# Designing a minibinder for Striga asiatica replication protein A

The target is the replication protein A 70 kDa DNA-binding subunit from Striga asiatica, possibly just one domain of it.

Target sequence: MARFFGTLADVNRATQPFLTLRVVCILESNFELQSNNNIQILFHDEHGSRINAIIRSPSVGLYQDVFKLGKVYVIHNYNVEFNNQRINTTGNRWMLVLNSRTKIYSRAMETFHQH

Starting minibinder: SLDREIARAYARNAGRPDLNLEARVGSLQQFGDSAKSPADRAIVRRLARELSAEPLTEPQRRALRELRREFMQ

Folding the sequences together gives this model.
Amino acid sequence: MARFFGTLADVNRATQPFLTLRVVCILESNFELQSNNNIQILFHDEHGSRINAIIRSPSVGLYQDVFKLGKVYVIHNYNVEFNNQRINTTGNRWMLVLNSRTKIYSRAMETFHQH
Amino acid sequence: SLDREIARAYARNAGRPDLNLEARVGSLQQFGDSAKSPADRAIVRRLARELSAEPLTEPQRRALRELRREFMQ
Repeated sequence: MARFFGTLADVNRATQPFLTLRVVCILESNFELQSNNNIQILFHDEHGSRINAIIRSPSVGLYQDVFKLGKVYVIHNYNVEFNNQRINTTGNRWMLVLNSRTKIYSRAMETFHQH
Repeated sequence: SLDREIARAYARNAGRPDLNLEARVGSLQQFGDSAKSPADRAIVRRLARELSAEPLTEPQRRALRELRREFMQ
């Protein structure tokens, strides 16, 4: 299968390129009595476009301490869903869904110089 | 390196008894995908053996059998 890299502008339910993304924020839901714990990650790409990613139960534990604030990753084999979140600060209609098959690699932060 | 940190996080999560078995098995599969050195391969073997003693679902049991087969040679 041919691999291709893209940006967040390329993402939709039909097209899921390898993405190079920087972690802007990580939000974890850790309420002990809730059955629906998750991890949410705000990413941006090299063009400054933003997207939220979600990790749902039962995969939350798989991703404990995996993503680090400010670091850059290549991510592939994720799913895409319409972003139905009540508060959507990204402006992106899509949301990434990470699962047990998602692959994550490091990338040098020098490619993501902030203005 | 950050790739080593990611791999170590997966290995650590696979060995955490406070996490559910789906997360632990999934973490081990992810660690296994990058485990090349003899030391890392030994970690996969140890964790797969440890997890095999748990009350697993059939898909989880199958995943561990595949890991054990791949890394026990």

All structures and binding outcomes here are predicted from models, not measured.

## 1. What do D3E and N20T do together?

Result: The pair is predicted to be very damaging. Binder Asp3, in helix 1, originally hydrogen-bonds to the target's Ser106, while loop residue Asn20 grazes the target's Pro58. Glutamate lengthens the acidic side chain, and threonine adds a branch near the backbone. The mutant cannot be placed reliably on the target, and neither swap can be singled out. The starting design remains the current lead.

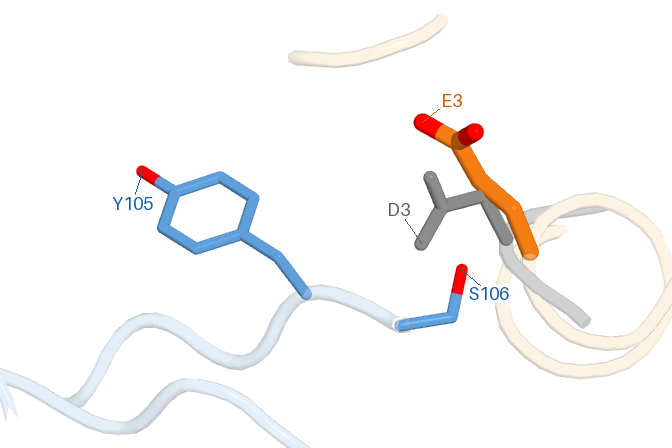
D3E near target Tyr105 and Ser106, with the old side chain gray, the new one orange and target residues blue. Each close-up shows one of several predicted models, with close polar atoms joined by dashes; the discussion ignores those that don't recur across predictions.

## 2. What about D3E with S27A?

Result: Predicted binding is improved, and this mutant becomes the current lead. Glu3 gives up the hydrogen bonding to target Ser106 and only brushes it. In helix 2, Ser27 had skimmed the target's Gly61 and Leu62, whereas Ala27 rests against Leu62. Losing a hydroxyl beside a greasy leucine plausibly helps, though neither swap is tested alone. Since Glu3 is workable here, suspicion for the previous result leans toward N20T.

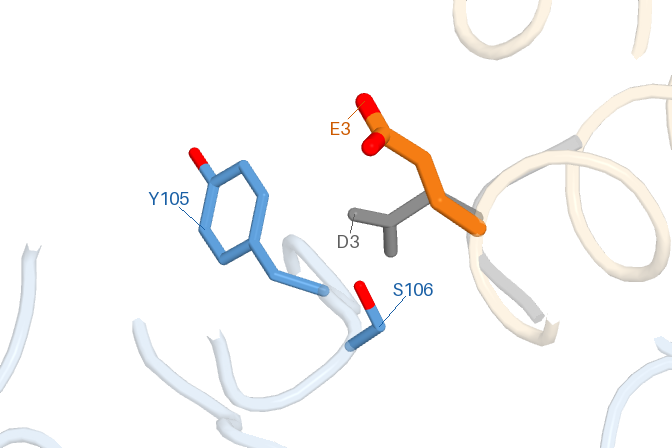
D3E beside target Tyr105 and Ser106.

## 3. How does A23I fare?

Result: This swap is predicted to be severely damaging. Ala23, in helix 2, lies against the target's helical residues Gly61 and Leu62. With isoleucine, the model finds no dependable binding arrangement. Glycine has no side chain and lets a partner come very close, so there may be room for little more than alanine's methyl group. Ala23 stays.

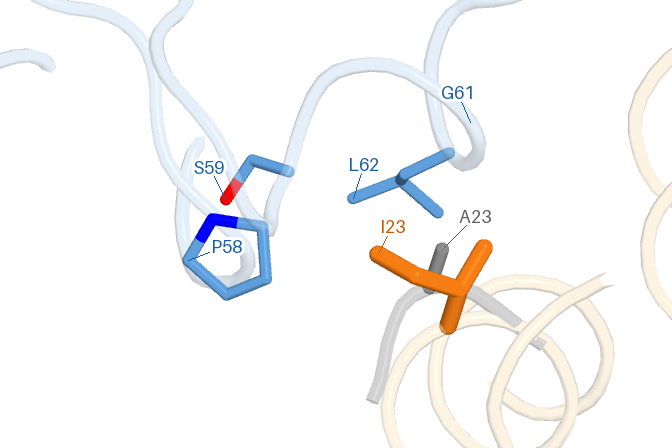
A23I with target Pro58, Ser59, Gly61 and Leu62.

## 4. What does I6S change?

Result: Predicted binding is sharply reduced. Ile6 extends from helix 1 to meet Tyr73 on a target strand, and the serine mutant has no convincing docked structure. A small polar side chain probably cannot replace isoleucine's hydrophobic contact with the aromatic ring. The lead keeps Ile6.

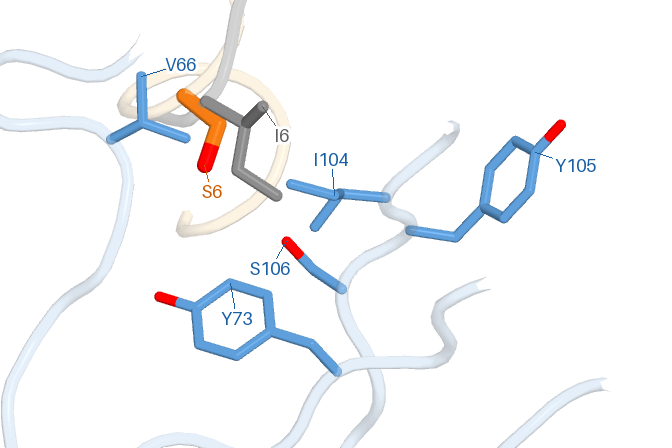
I6S among target Val66, Tyr73, Ile104, Tyr105 and Ser106.

## 5. What happens with D33N?

Result: The swap is predicted to be highly damaging and is dropped. Asp33, in helix 2, forms a salt bridge with the target's strand residue Lys103. Asparagine is similar in shape but uncharged, and makes only glancing contact with that lysine. The binder also shifts, losing the salt bridge from its Arg12 to target Asp65. The negative charge seems to help hold the whole binder in position.

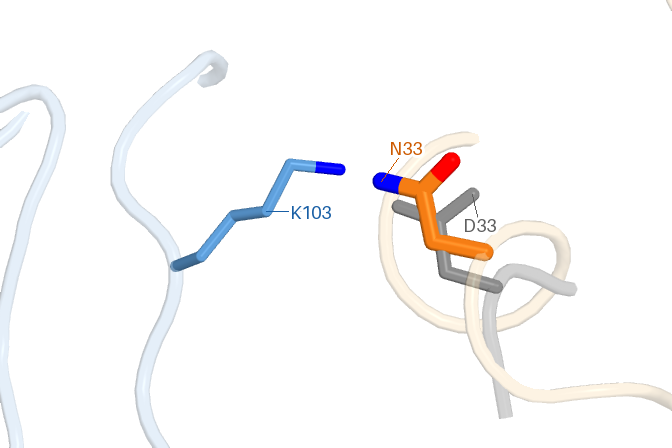
D33N next to target Lys103.

## 6. What is the effect of L19Q?

Result: Predicted binding is greatly reduced. Leu19, in the loop between helices 1 and 2, covers the target's Gly61. With glutamine, the binder's placement becomes uncertain. A polar amide is probably a poor substitute for leucine's nonpolar surface against this exposed stretch of helix, and Leu19 is retained.

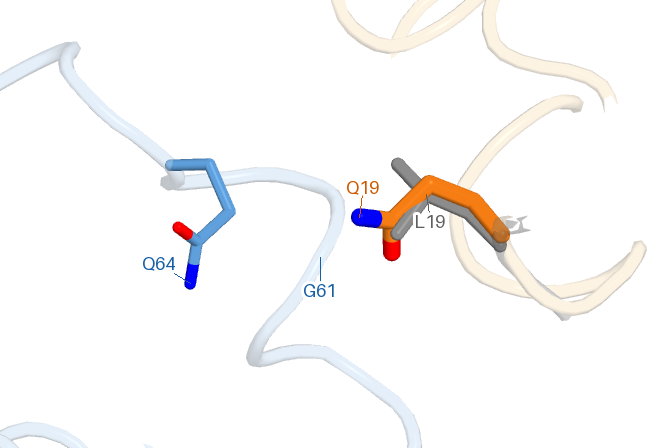
L19Q, overlaid on the lead's pose, with target Gly61 and Gln64.

## 7. How does G26F turn out?

Result: Phenylalanine here is predicted to be very damaging. Gly26, in helix 2, only just reaches target Leu62, and the mutant yields no trustworthy complex. An aromatic ring can suit a leucine neighbor, but it needs space. The glycine probably marks a close approach between the two proteins, and it stays.

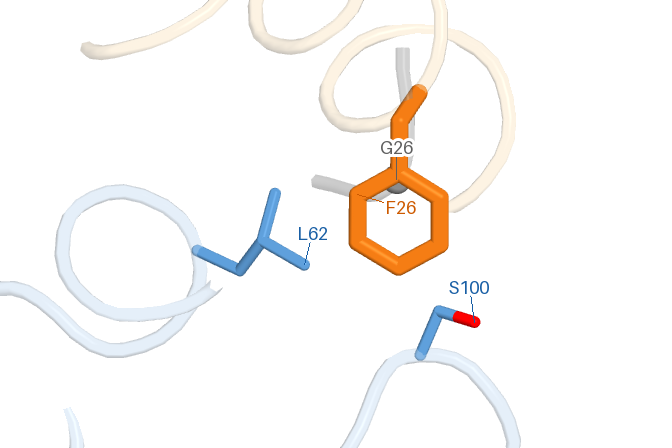
G26F near target Leu62 and Ser100.

## 8. What does L19A do?

Result: Once more, predicted binding is heavily reduced. Alanine keeps this binder loop position nonpolar but removes most of the side chain that covered target Gly61, and no clear binding mode emerges. Together with L19Q, this suggests that the position needs both reach and hydrophobicity. The lead is unchanged.

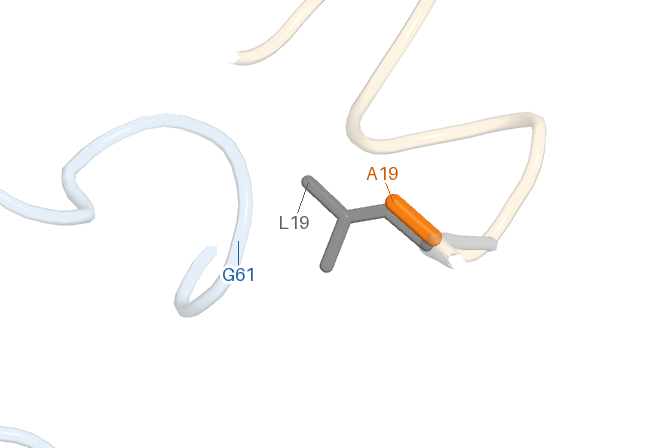
L19A, superimposed on the lead's pose, beside target Gly61.

## 9. What follows from Q30E?

Result: The swap is predicted to be strongly damaging, so Gln30 stays. From helix 2, this glutamine hydrogen-bonds to the backbone of target Ser100 and Thr102, both in a loop. The glutamate mutant cannot be docked with any certainty. Glutamine can donate hydrogen bonds to backbone carbonyls, while charged glutamate can only accept them, which may explain why such a similar shape does not suffice.

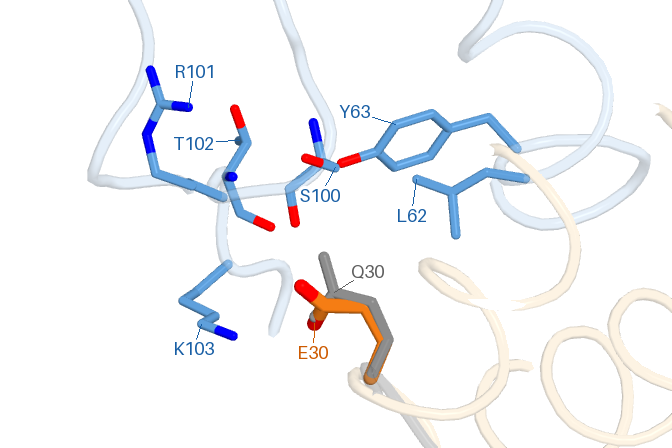
Q30E, overlaid on the lead's pose, with target Leu62, Tyr63 and Ser100 through Lys103.

## 10. What happens with A23M?

Result: Predicted binding is reduced by a wide margin. Where binder Ala23 fits against target Gly61 and Leu62, methionine leaves the model without a reliable complex. It is unbranched and more flexible than isoleucine, yet also fares badly, pointing to size as the likely problem. Alanine is kept.

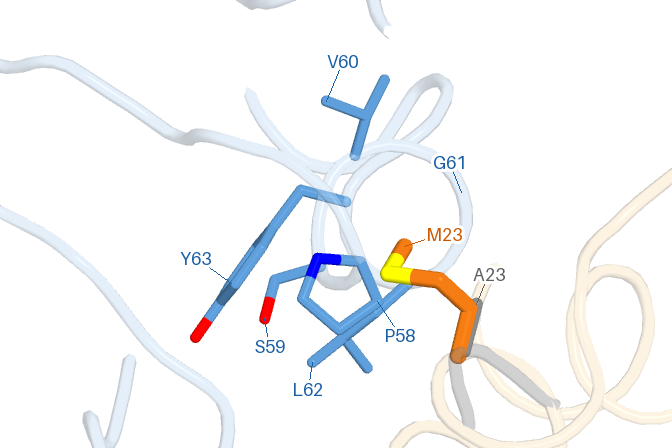
A23M, laid onto the lead's pose, with target Pro58 through Tyr63.

## 11. How does I6F compare?

Result: This mutant is predicted to be severely damaging to the interaction. Phenylalanine might in principle stack with target Tyr73, but replacing the binder's Ile6 leaves no credible bound structure. With both serine and phenylalanine disfavored, the site appears to need a hydrophobic group of about isoleucine's size and shape. Ile6 remains.

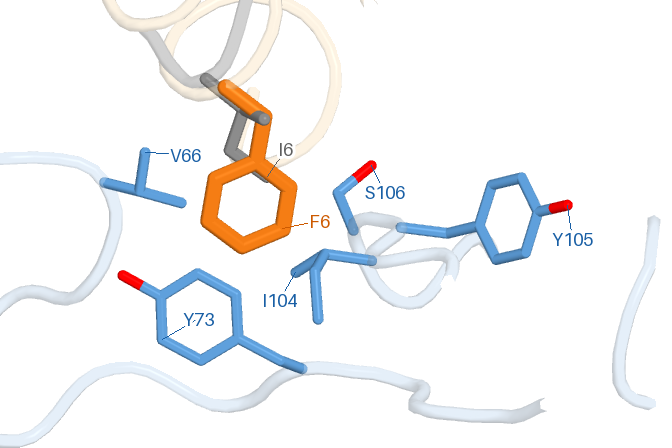
I6F, overlaid on the lead's pose, among target Val66, Tyr73, Ile104, Tyr105 and Ser106.

## 12. What does D33G bring?

Result: Predicted binding is steeply reduced, and the swap is discarded. The salt bridge from binder Asp33 to target Lys103 disappears, and Gly33 makes no lasting contact with the target. Glycine may also loosen helix 2, but lost charge is the simpler explanation because it fits D33N too.

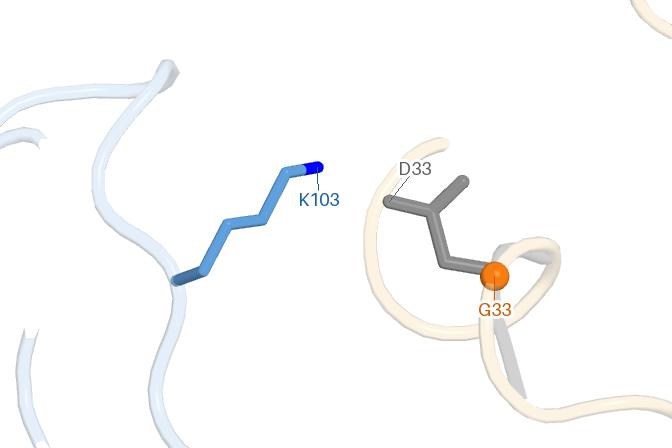
D33G beside target Lys103.

## 13. What is the effect of L2Q?

Result: The swap is predicted to be advantageous, making this mutant the current lead. At the start of helix 1, Leu2 lay against the target's strand residues Lys71, Tyr73 and Ser106. Gln2 touches less of that patch, but keeps contact with Ser106 and hydrogen-bonds to it. This fairly polar surface seems to reward a slender side chain with an amide tip.

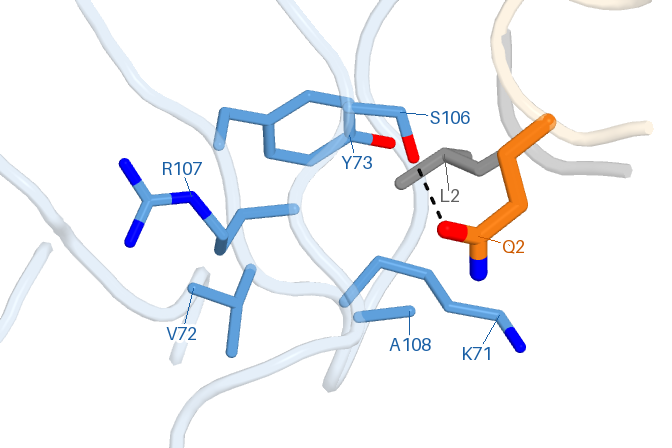
L2Q with target Lys71, Val72, Tyr73, Ser106, Arg107 and Ala108.

## 14. How does Q2Y perform?

Result: Predicted binding is much reduced, so Gln2 stays. Tyrosine trades the hydrogen bond to target Ser106 for one to Lys71, and lies against Lys71, Ser106 and Arg107. These contacts look reasonable and do not explain so large a drop. Touching more of the target does not guarantee a better prediction.

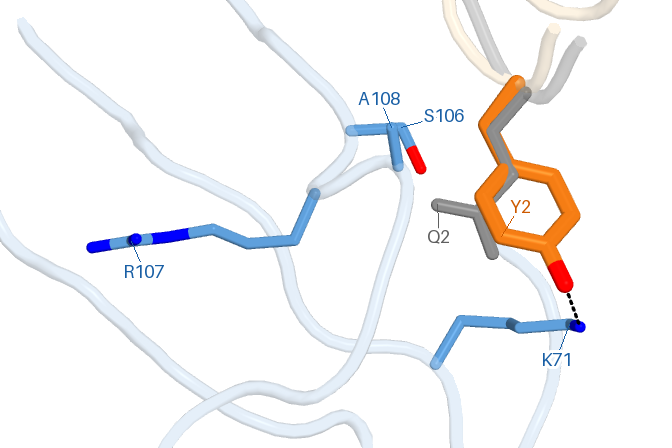
Q2Y near target Lys71, Ser106, Arg107 and Ala108.

## 15. What comes of A27Y?

Result: Tyrosine is predicted to be highly damaging here. Binder Ala27 nestles against target Leu62, while the mutant has no well-defined position on the target. Serine and alanine both allow a modelled complex, so the large ring probably crowds the same face of helix 2 that carries Ala23 and Gly26. The lead keeps Ala27.

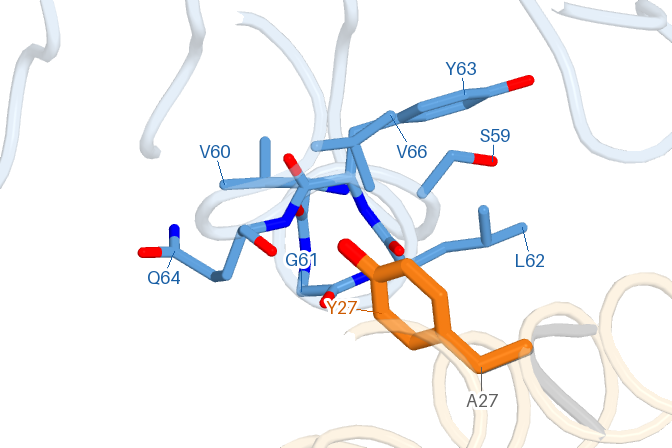
A27Y, superimposed on the lead's pose, with target Ser59 through Gln64 and Val66.

## 16. What does M72A change?

Result: Predicted binding is improved, and the mutant takes over as the current lead. Position 72 lies in the binder's C-terminal tail, where neither methionine nor alanine makes persistent contact with the target. The contacts offer no explanation for the gain, and any effect is presumably indirect.

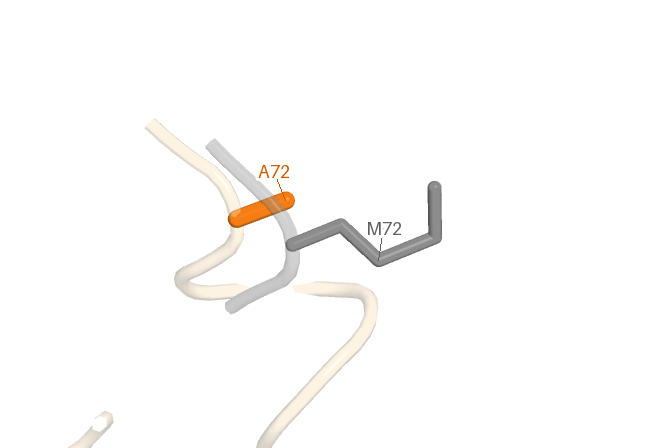
M72A, with no target residue close enough to be drawn.

## 17. What do D18G and L19H do together?

Result: The combination is predicted to be very damaging and is not kept. In the binder's loop, Asp18 has no regular target contact, while Leu19 covers target Gly61. The mutant cannot be positioned reliably. A more polar ring in place of leucine would fit the earlier losses at position 19, but glycine could also make the loop floppier, and the two effects cannot be separated.

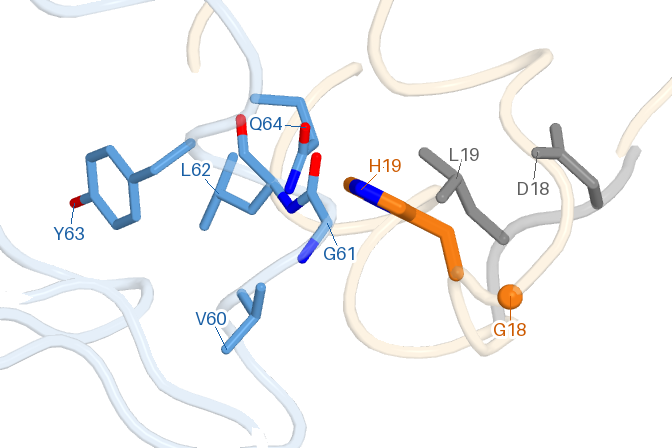
L19H and D18G, overlaid on the lead's pose, with target Val60 through Gln64.

## The best design

The best design is the lead from mutant 16, carrying L2Q, D3E, S27A and M72A. Its predicted binding is greatly improved over the start, and its interface is modelled with confidence.

Final sequence: SQEREIARAYARNAGRPDLNLEARVGALQQFGDSAKSPADRAIVRRLARELSAEPLTEPQRRALRELRREFAQ

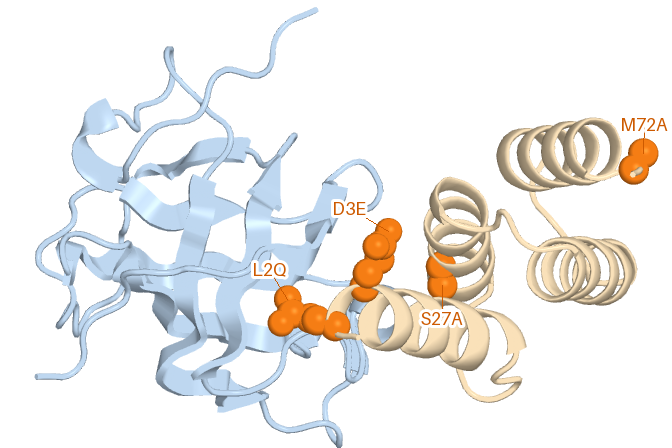
The whole final complex, with the target pale blue, the binder pale orange and side chains that differ from the start as orange spheres.

## What this target wants from a binder

The predictions favor a close fit around target Gly61 and Leu62: small residues at binder positions 23, 26 and 27 (alanine, glycine and alanine), with Leu19 covering Gly61. Along helix 1, they favor the medium-sized, hydrophobic Ile6 against target Tyr73. Binder Ala9 and Tyr10 extend that surface onto target Val66, with Tyr10 also meeting Leu62, although neither was varied.

Polar contacts surround this core. The models favor an amide at binder position 30 for the backbone of target Ser100 and Thr102, and a negative charge at 33 for Lys103. Glutamine is preferred at position 2; in the final model it hydrogen-bonds to the backbone of target Val72 and touches Tyr73 and Ser106, with binder Glu3 also against Ser106. Binder Asn13 hydrogen-bonds to the backbone of target Gly61, Leu62 and Gln64, and Asn20 to that of Pro58, though neither was tested on its own.

The predictions argue against bulk at binder positions 23, 26 and 27, aromatic rings at 2 and 6, small or polar replacements for Ile6 and Leu19, an acid at 30, and loss of the charge at 33.